The target is a DsrE family protein: MSGTADSDVDSLGIVLETADPERAWNAFRLGITALEDGKDVSVFLLGEGVEAEEITDHDEFDVRARMEAFDEAGGQLLACGTCLEIRNSEGSDVCPVSTMSDLLDVVTTSDRVLTIG

The starting antibody Fv, numbered sequentially along each chain (H: marks heavy, L: light, and target residues take no prefix), is: VH: DVQLQESGPSLVKPSQTLSLTCSVTGDDLEFFVFSWIRKFPGNRLEYMGYVSPDDKQYYNPSLKSRISITRDTSKNQYYLDLNSVTTEDTATYYCANQAGSYWGQGTLVTVSA VL: DIVLTQSPATLSVTPGNSVSLSCRASQSVSNRLHWYQQKSHESPRLLIKFAKQSISGIPSRFSGSGSGTDFTLSINSVETEDFGMYFCQQYRPRGNTFGGGTKLEIK

Here is the predicted structure of the unmutated complex.
Amino acid sequence: MSGTADSDVDSLGIVLETADPERAWNAFRLGITALEDGKDVSVFLLGEGVEAEEITDHDEFDVRARMEAFDEAGGQLLACGTCLEIRNSEGSDVCPVSTMSDLLDVVTTSDRVLTIG
Amino acid sequence: DVQLQESGPSLVKPSQTLSLTCSVTGDDLEFFVFSWIRKFPGNRLEYMGYVSPDDKQYYNPSLKSRISITRDTSKNQYYLDLNSVTTEDTATYYCANQAGSYWGQGTLVTVSA
Amino acid sequence: DIVLTQSPATLSVTPGNSVSLSCRASQSVSNRLHWYQQKSHESPRLLIKFAKQSISGIPSRFSGSGSGTDFTLSINSVETEDFGMYFCQQYRPRGNTFGGGTKLEIK
Repeated sequence: MSGTADSDVDSLGIVLETADPERAWNAFRLGITALEDGKDVSVFLLGEGVEAEEITDHDEFDVRARMEAFDEAGGQLLACGTCLEIRNSEGSDVCPVSTMSDLLDVVTTSDRVLTIG
Repeated sequence: DVQLQESGPSLVKPSQTLSLTCSVTGDDLEFFVFSWIRKFPGNRLEYMGYVSPDDKQYYNPSLKSRISITRDTSKNQYYLDLNSVTTEDTATYYCANQAGSYWGQGTLVTVSA
Repeated sequence: DIVLTQSPATLSVTPGNSVSLSCRASQSVSNRLHWYQQKSHESPRLLIKFAKQSISGIPSRFSGSGSGTDFTLSINSVETEDFGMYFCQQYRPRGNTFGGGTKLEIK
């Protein structure tokens, strides 16, 4: 047994559109679990989702800590550049500024794509 | 931050089992996945495999008949066993996280009589 | 298995000049390709992830480009500390492979 639980799905794309602490936290938790199961995972922060990295020190849903864990587990993390500019924010080394072309690549090359709004 | 250190014998005889330990320290280690990689004389790197937090093993197919990677989470240690070694297994052995951002210093293992 | 072919095997350069190192994959890896530097007696050091994403602490003279099967690491104005081995790695949890490396040496 090669150790893959689902041999038909090797990659997962997650489009995160919310800064809700619990939903964002679970998005990264799913991403980490998928990486640990041997899948490639990309998370693209879109709209309000670009605010997720600002969620720190939350008693139950420390999203920033889960984002860092996702990055350390080898996940790809991308953020909408226009969405950041509208919010007067810059990307970070953990979450670099990205384009709609990058999102299109995630959507068209992932075996499964889901959005969390 | 995370620190990794490989330890084990530097000399192993042919046909024996090579056993190495990766000791890991740092914060939030439960979210990291650690792999074994080796570098042969001549500067070629080979990915060997890893063990997931739920104890699934992912091995390079060329090694899968001889390799075992296990862990002890209470000690934050990850173990490499490579059976039936030959002189072609002489290499510097590294542990690293899957993202490649943290590497141990490497340990040279020589297989010779 | 995905084979990564790096060229040239050895690249001699005078400090101050710029160079490009090639990595070609036997089949598409999308953008899942990373670049490492390894100097003598040191561990590999991640330079670029996901083909072109920068890494904190890595000098800005290092940049990556490409997607699919053809990838390039560019070093603008090579410095003496840049000499050593350079490896590409395709980034798949189940199928990680490394290129054969390019040795960057002083001309």

All structures and binding outcomes here are computed predictions, not measurements.

## Trial 1: H:50 and L:30

Q: True or false: H:Tyr50→Leu with L:Ser30→Thr would boost predicted affinity over the starting design, our first reference.

A: False; predicted affinity falls sharply. H:Tyr50 in CDR-H2 grazes Leu35, Glu36 and Gly38, while leucine makes no lasting contact. L:Thr30 sits closer against Thr109, and L:Lys52 gains a salt bridge to Asp102. Losing tyrosine's reach may matter, but such light contacts hardly explain so large a drop.

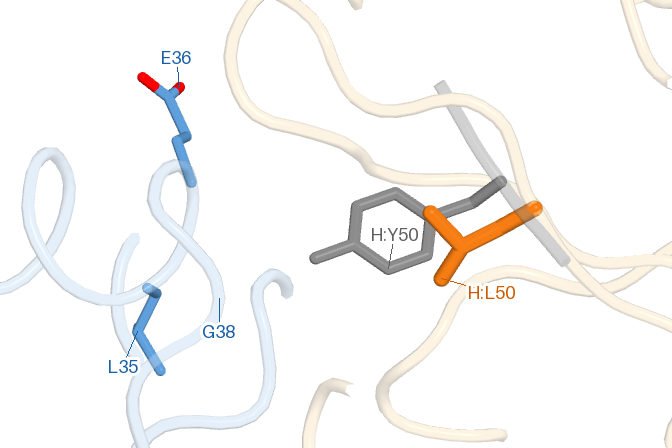
H:Tyr50→Leu near Leu35, Glu36 and Gly38, with the old side chain gray, the new one orange and target residues blue. Throughout, dashed lines are the polar contacts of just the one model drawn; only those that persist from model to model count as bonds in the text.

## Trial 2: H:33 and L:91

Q: Is H:Val33→Phe with L:Tyr91→Thr a predicted gain, loss or neutral change for binding?

A: A predicted gain. In CDR-H1, valine only brushes Glu36, whereas phenylalanine rests against Leu35, Glu36 and Ala73, plausibly filling space on the helical surface. L:Thr91 keeps tyrosine's faint contact with Asp40 but not Gly74. The pose also shifts, bringing H:Ser52 and the H:Asp54 backbone onto Glu36, so credit is hard to assign. Both mutations enter the reference.

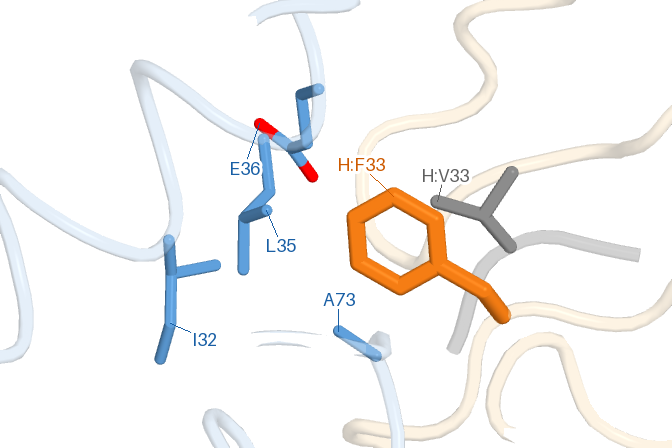
H:Val33→Phe beside Ile32, Leu35, Glu36 and Ala73.

## Trial 3: H:52 and L:91

Q: Does H:Ser52→Tyr with L:Thr91→His show enhanced predicted affinity over the reference?

A: No, predicted affinity is diminished. Tyrosine touches Glu36 as serine does, and histidine stays just as marginal at Asp40. However, H:Asp54 loses its hold on Glu36, including the backbone hydrogen bond. The bulky ring may crowd CDR-H2.

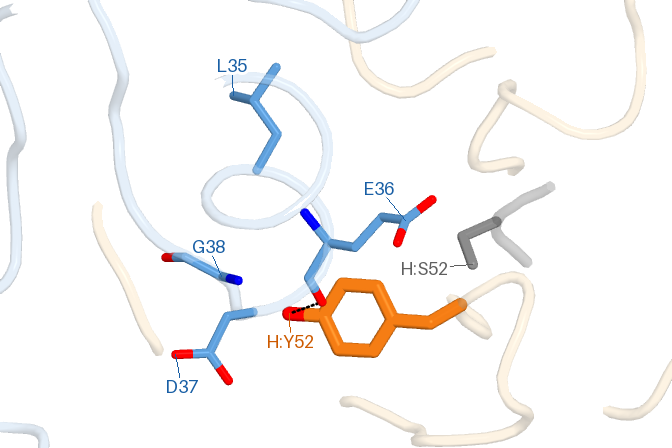
H:Ser52→Tyr near Leu35, Glu36, Asp37 and Gly38.

## Trial 4: L:50 and L:94

Q: Plainly, does L:Phe50→Thr with L:Arg94→Lys help or harm predicted binding?

A: It harms predicted binding badly. The CDR-L2 phenylalanine lies across Gly75 and Gln76, a contact that threonine loses entirely. Glycine leaves the backbone exposed, which tends to suit a flat ring. Arginine and lysine both merely skim Asp10, so the ring is the likelier cause. Heavy-chain contacts with Glu36, Glu72 and Ala73 also slip.

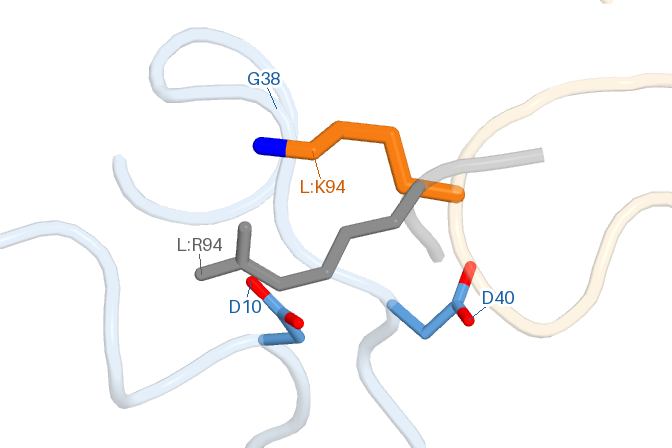
L:Arg94→Lys near Asp10, Gly38 and Asp40, with the old binder laid onto the new pose.

## Trial 5: H:33 and H:53

Q: Is H:Phe33→Ala with H:Pro53→Gln a predicted upgrade over the reference?

A: No, it's a predicted downgrade. Alanine gives up the ring's contacts with Leu35, Glu36 and Ala73. Glutamine meets Glu36 more loosely than proline, and H:Asp54 lets go of it too. This fits a need for bulk at H:33, though losing proline's rigidity could contribute.

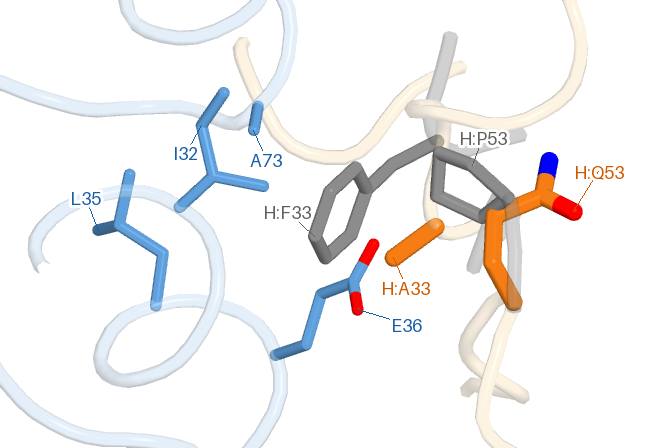
H:Phe33→Ala and H:Pro53→Gln near Ile32, Leu35, Glu36 and Ala73.

## Trial 6: H:52 and L:32

Q: True or false: H:Ser52→Arg with L:Arg32→Tyr would raise predicted affinity.

A: False; predicted affinity goes down. H:Arg52 forms a salt bridge with Asp37 and a hydrogen bond to the Glu36 backbone, but H:Asp54 loses Glu36, as it does with H:Tyr52. In CDR-L1, tyrosine keeps the hydrogen bond to Ser42 and still touches Asp40, without arginine's salt bridge. Either crowding at H:52 or the lost charge pair could be responsible.

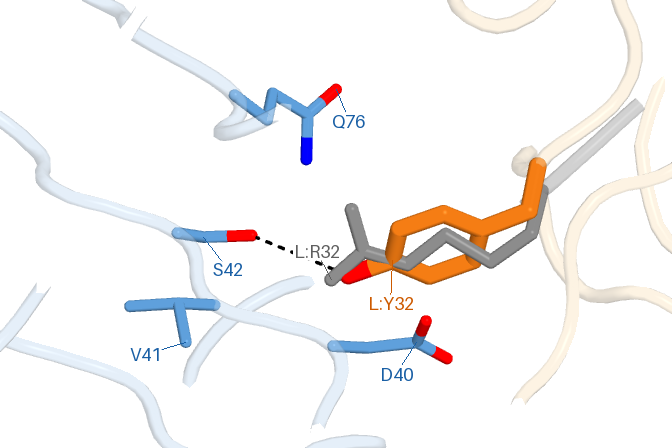
L:Arg32→Tyr beside Asp40, Val41, Ser42 and Gln76.

## Trial 7: H:56 and H:102

Q: For predicted binding, is H:Lys56→Trp with H:Tyr102→Pro a gain, a loss or neutral?

A: Neutral, as modelled. Tryptophan extends lysine's contact with Glu36 to Asp37, while proline drops tyrosine's slight touch on Glu72. Nearby in CDR-H3, H:Gln98 leaves Ala73 and H:Ala99 loses its backbone hydrogen bond to Glu72. The changes may cancel, and the reference stays.

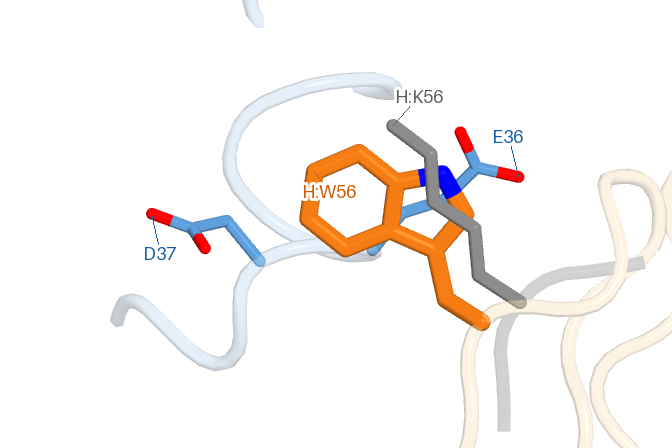
H:Lys56→Trp beside Glu36 and Asp37.

## Trial 8: H:99 and L:92

Q: Does H:Ala99→Thr with L:Arg92→Glu improve on the reference's predicted affinity?

A: No, predicted affinity drops. Threonine still touches Glu72 but loses alanine's backbone hydrogen bond to it. In CDR-L3, glutamate replaces a salt bridge to Asp40 with a close pair of negative charges, and L:Arg32 loses its bond to Ser42. Both mutations plausibly cost something.

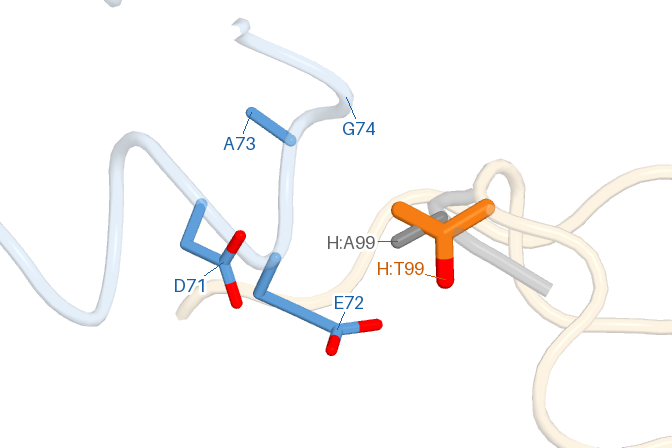
H:Ala99→Thr near Asp71, Glu72, Ala73 and Gly74.

## Trial 9: L:50 and L:52

Q: Does L:Phe50→His with L:Lys52→Asn help or harm predicted binding?

A: It harms predicted binding. The smaller, more polar histidine ring keeps Gln76 but loses Gly75. Asparagine, short and uncharged, gives up lysine's salt bridge to Asp102. CDR-L2 thus covers less of the target, though the two effects cannot be separated.

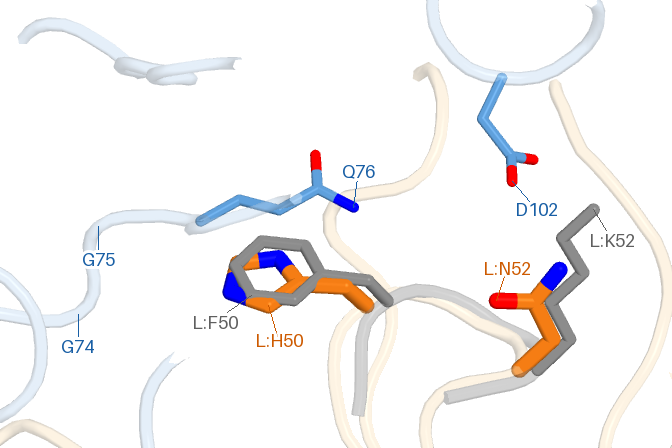
L:Phe50→His and L:Lys52→Asn near Gly74, Gly75, Gln76 and Asp102.

## Trial 10: H:50 and L:92

Q: Is H:Tyr50→Ile with L:Arg92→Ser an upgrade for predicted binding?

A: No, it's a predicted downgrade. In this reference, H:Tyr50 hydrogen-bonds to the Glu36 backbone, while isoleucine has no hydroxyl and makes no stable contact. Serine reduces the Asp40 salt bridge to a passing touch. Together with the leucine result, this suggests that aliphatic residues substitute poorly at H:50.

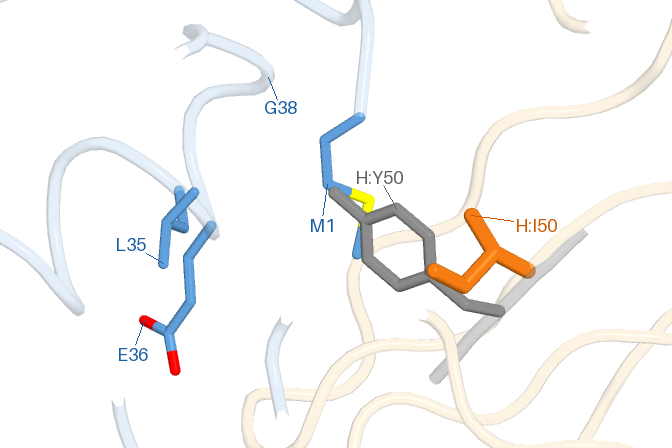
H:Tyr50→Ile near Met1, Leu35, Glu36 and Gly38.

## Trial 11: H:52 and L:93

Q: True or false: H:Ser52→Thr with L:Pro93→Gly would boost predicted affinity.

A: True, predicted affinity goes up. Threonine keeps serine's contact with Glu36 and adds little bulk. Glycine trades proline's contacts with Asp10, Lys39 and Asp40 for a backbone hydrogen bond to Asp40; unlike proline, it has an amide hydrogen to donate. Neighboring L:Arg94 now bonds to the Asp37 backbone, and L:Gln53 to Gln76.

These gains apparently outweigh the loss of the Asp40 salt bridges from L:Arg32 and L:Arg92, and of the H:Asp54 backbone bond. Both mutations join the reference.

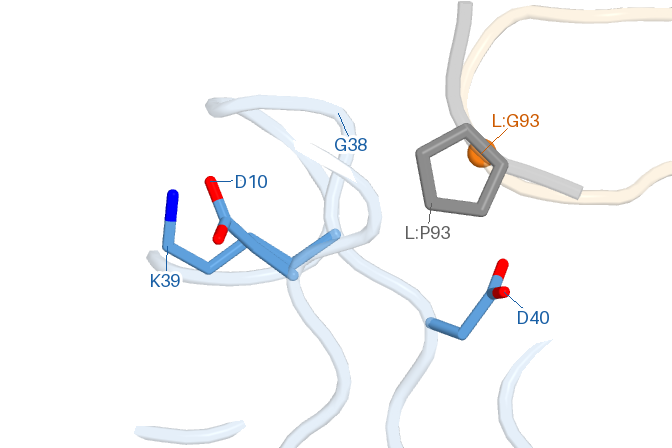
L:Pro93→Gly near Asp10, Gly38, Lys39 and Asp40.

## Trial 12: H:54 and L:32

Q: Would you label H:Asp54→Glu with L:Arg32→Tyr a predicted gain, loss or neutral change?

A: Neutral in the prediction. H:Glu54, like aspartate, sits near the like-charged Glu36, but adds a backbone hydrogen bond to it. H:Thr52 and H:Tyr58 also gain bonds to Glu36, and H:Lys56 pairs with Asp37. Meanwhile, L:Tyr32 keeps Asp40 but loses arginine's bond to Ser42, possibly offsetting those gains. The reference is unchanged.

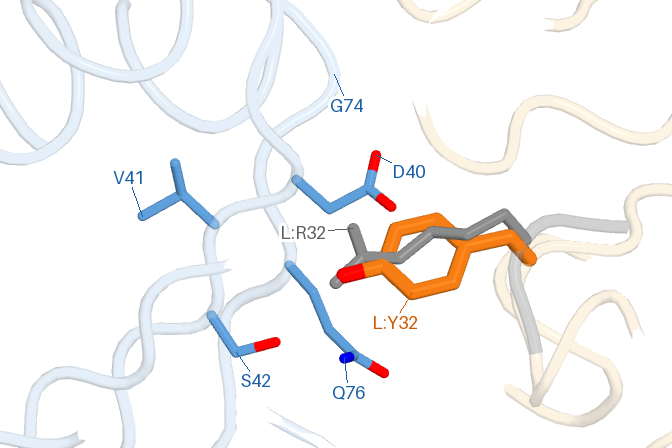
L:Arg32→Tyr near Asp40, Val41, Ser42, Gly74 and Gln76.

## Trial 13: L:50 and L:56

Q: Does L:Phe50→Leu with L:Ser56→Gly show enhanced predicted affinity?

A: No, predicted affinity is diminished. Leucine reaches Gln76 but not Gly75, and glycine loses serine's contact with Asp93. The links from L:Lys52 to Asp102 and L:Gln53 to Gln76 also break. Hydrophobicity alone seems not to replace the ring.

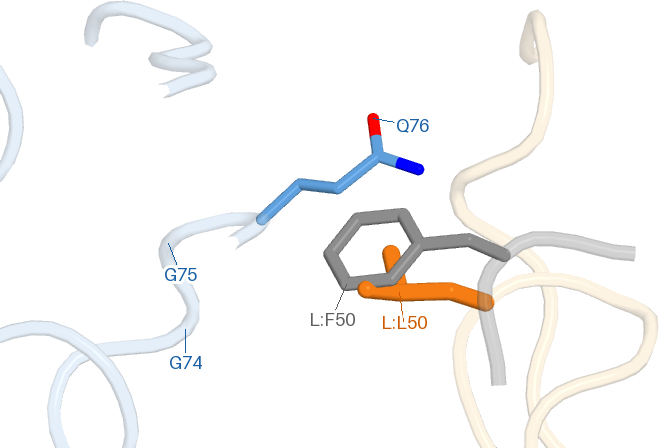
L:Phe50→Leu beside Gly74, Gly75 and Gln76.

## Trial 14: H:28 and L:50

Q: Plainly, does H:Asp28→Tyr with L:Phe50→Ile help or harm predicted binding?

A: It harms predicted binding. Tyrosine removes a negative charge near Glu68 and leans on Ala65, which looks favorable. But isoleucine, like leucine, keeps Gln76 and misses Gly75, and L:Gln53 again loses its hydrogen bond. The missing ring probably outweighs new heavy-chain bonds to Glu72.

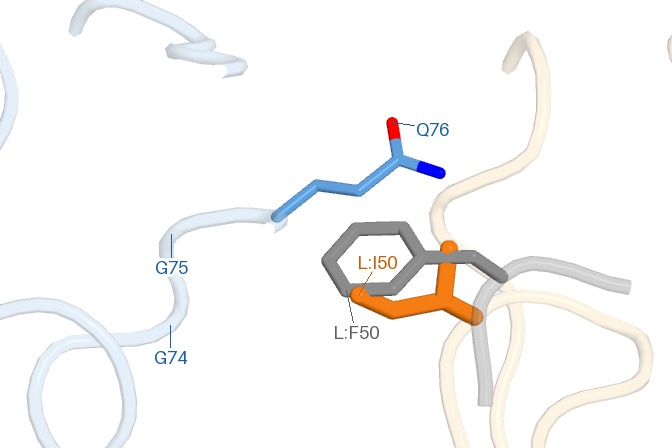
L:Phe50→Ile beside Gly74, Gly75 and Gln76.

## Trial 15: L:50 and L:92

Q: Is L:Phe50→Arg with L:Arg92→Lys a predicted upgrade over the reference?

A: No, it's a predicted downgrade. L:Arg50 touches Gln76, forms a salt bridge with Asp71 and hydrogen-bonds to the Gly74 and Gly75 backbones. At L:92, lysine only brushes Asp40, as arginine does. Elsewhere, contacts with Ser42, Ala73 and Asp102 are lost. Polar bonds, which must compete with water, may not repay the ring's close fit.

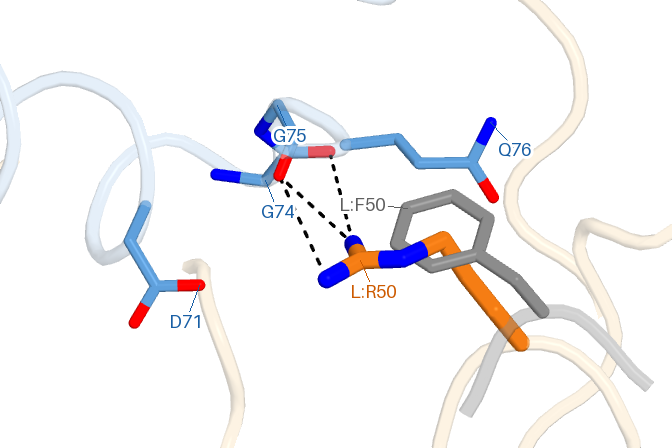
L:Phe50→Arg near Asp71, Gly74, Gly75 and Gln76.

## Trial 16: H:54 and H:98

Q: True or false: H:Asp54→Glu with H:Gln98→Lys would raise predicted affinity.

A: True, predicted affinity rises. Lysine keeps glutamine's contact with Ala73 and adds a hydrogen bond to its backbone, where a helix end should welcome positive charge. H:Glu54 brings the same bonds around Glu36 and Asp37 as in trial 12, suggesting that it organizes CDR-H2, while L:Gln53 loses its bond to Gln76. Neither mutation is tested alone, and both pass into the reference.

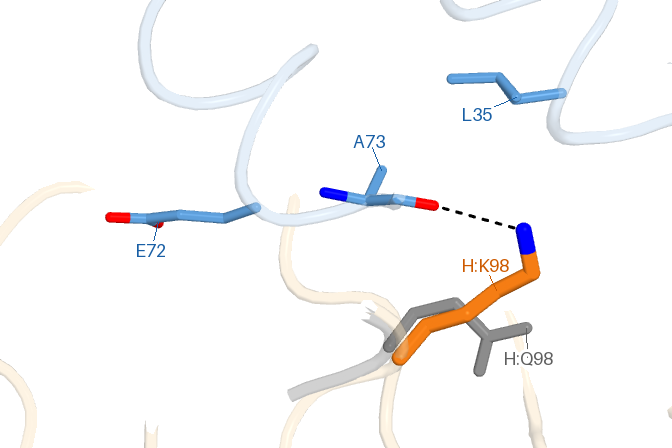
H:Gln98→Lys near Leu35, Glu72 and Ala73.

## Trial 17: H:99 and L:94

Q: Is H:Ala99→Gly with L:Arg94→Leu a predicted gain, loss or neutral change?

A: Neutral, by prediction. Glycine loses alanine's snug contact with Glu72 but preserves the backbone hydrogen bond, unlike threonine. Leucine stays against Gly38 without arginine's bond to the Asp37 backbone. Those lost contacts seem dispensable, and the reference stands.

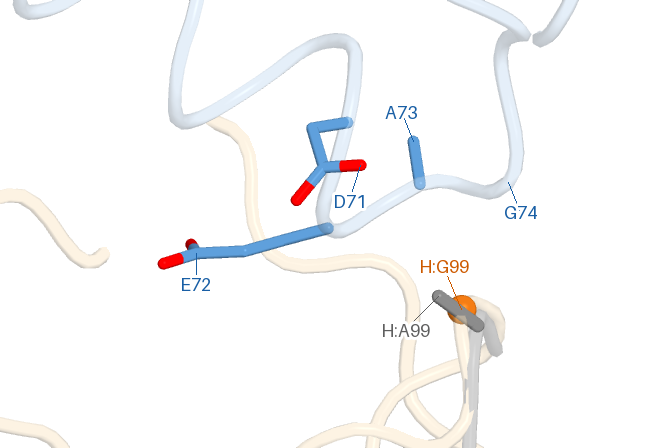
H:Ala99→Gly near Asp71, Glu72, Ala73 and Gly74.

## What the target wants

The best design comes from trial 16 and is predicted to bind far better than the start, with a confidently modelled interface. It carries H:Val33→Phe, H:Ser52→Thr, H:Asp54→Glu, H:Gln98→Lys, L:Tyr91→Thr and L:Pro93→Gly.

Its sequence is: VH: DVQLQESGPSLVKPSQTLSLTCSVTGDDLEFFFFSWIRKFPGNRLEYMGYVTPEDKQYYNPSLKSRISITRDTSKNQYYLDLNSVTTEDTATYYCANKAGSYWGQGTLVTVSA VL: DIVLTQSPATLSVTPGNSVSLSCRASQSVSNRLHWYQQKSHESPRLLIKFAKQSISGIPSRFSGSGSGTDFTLSINSVETEDFGMYFCQQTRGRGNTFGGGTKLEIK

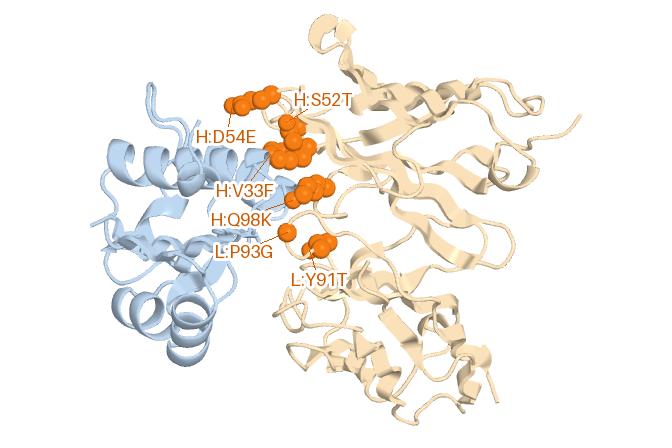
The final complex, with the target pale blue, the binder pale orange and side chains that differ from the start as orange spheres.

Since mutations come in pairs, each position's role is inferred. The predictions favor phenylalanine at H:33, against Leu35, Glu36 and Ala73, and at L:50, across Gly75 and Gln76. They also favor keeping tyrosine at H:50.

Around Glu36, they prefer a small hydroxyl residue at H:52, supported by H:Glu54. Backbone hydrogen bonds recur in the preferred designs: L:Gly93 to Asp40, alanine or glycine at H:99 to Glu72, and H:Lys98 to Ala73. Lysines at L:49, L:52 and H:56 complement Asp71, Asp102 and Asp37.

The predictions disfavor bulk at H:52, aliphatic residues at H:50, negative charge at L:92 and every tested replacement for L:Phe50. Even on this acidic surface, a new salt bridge does not appear to make up for a poorer fit.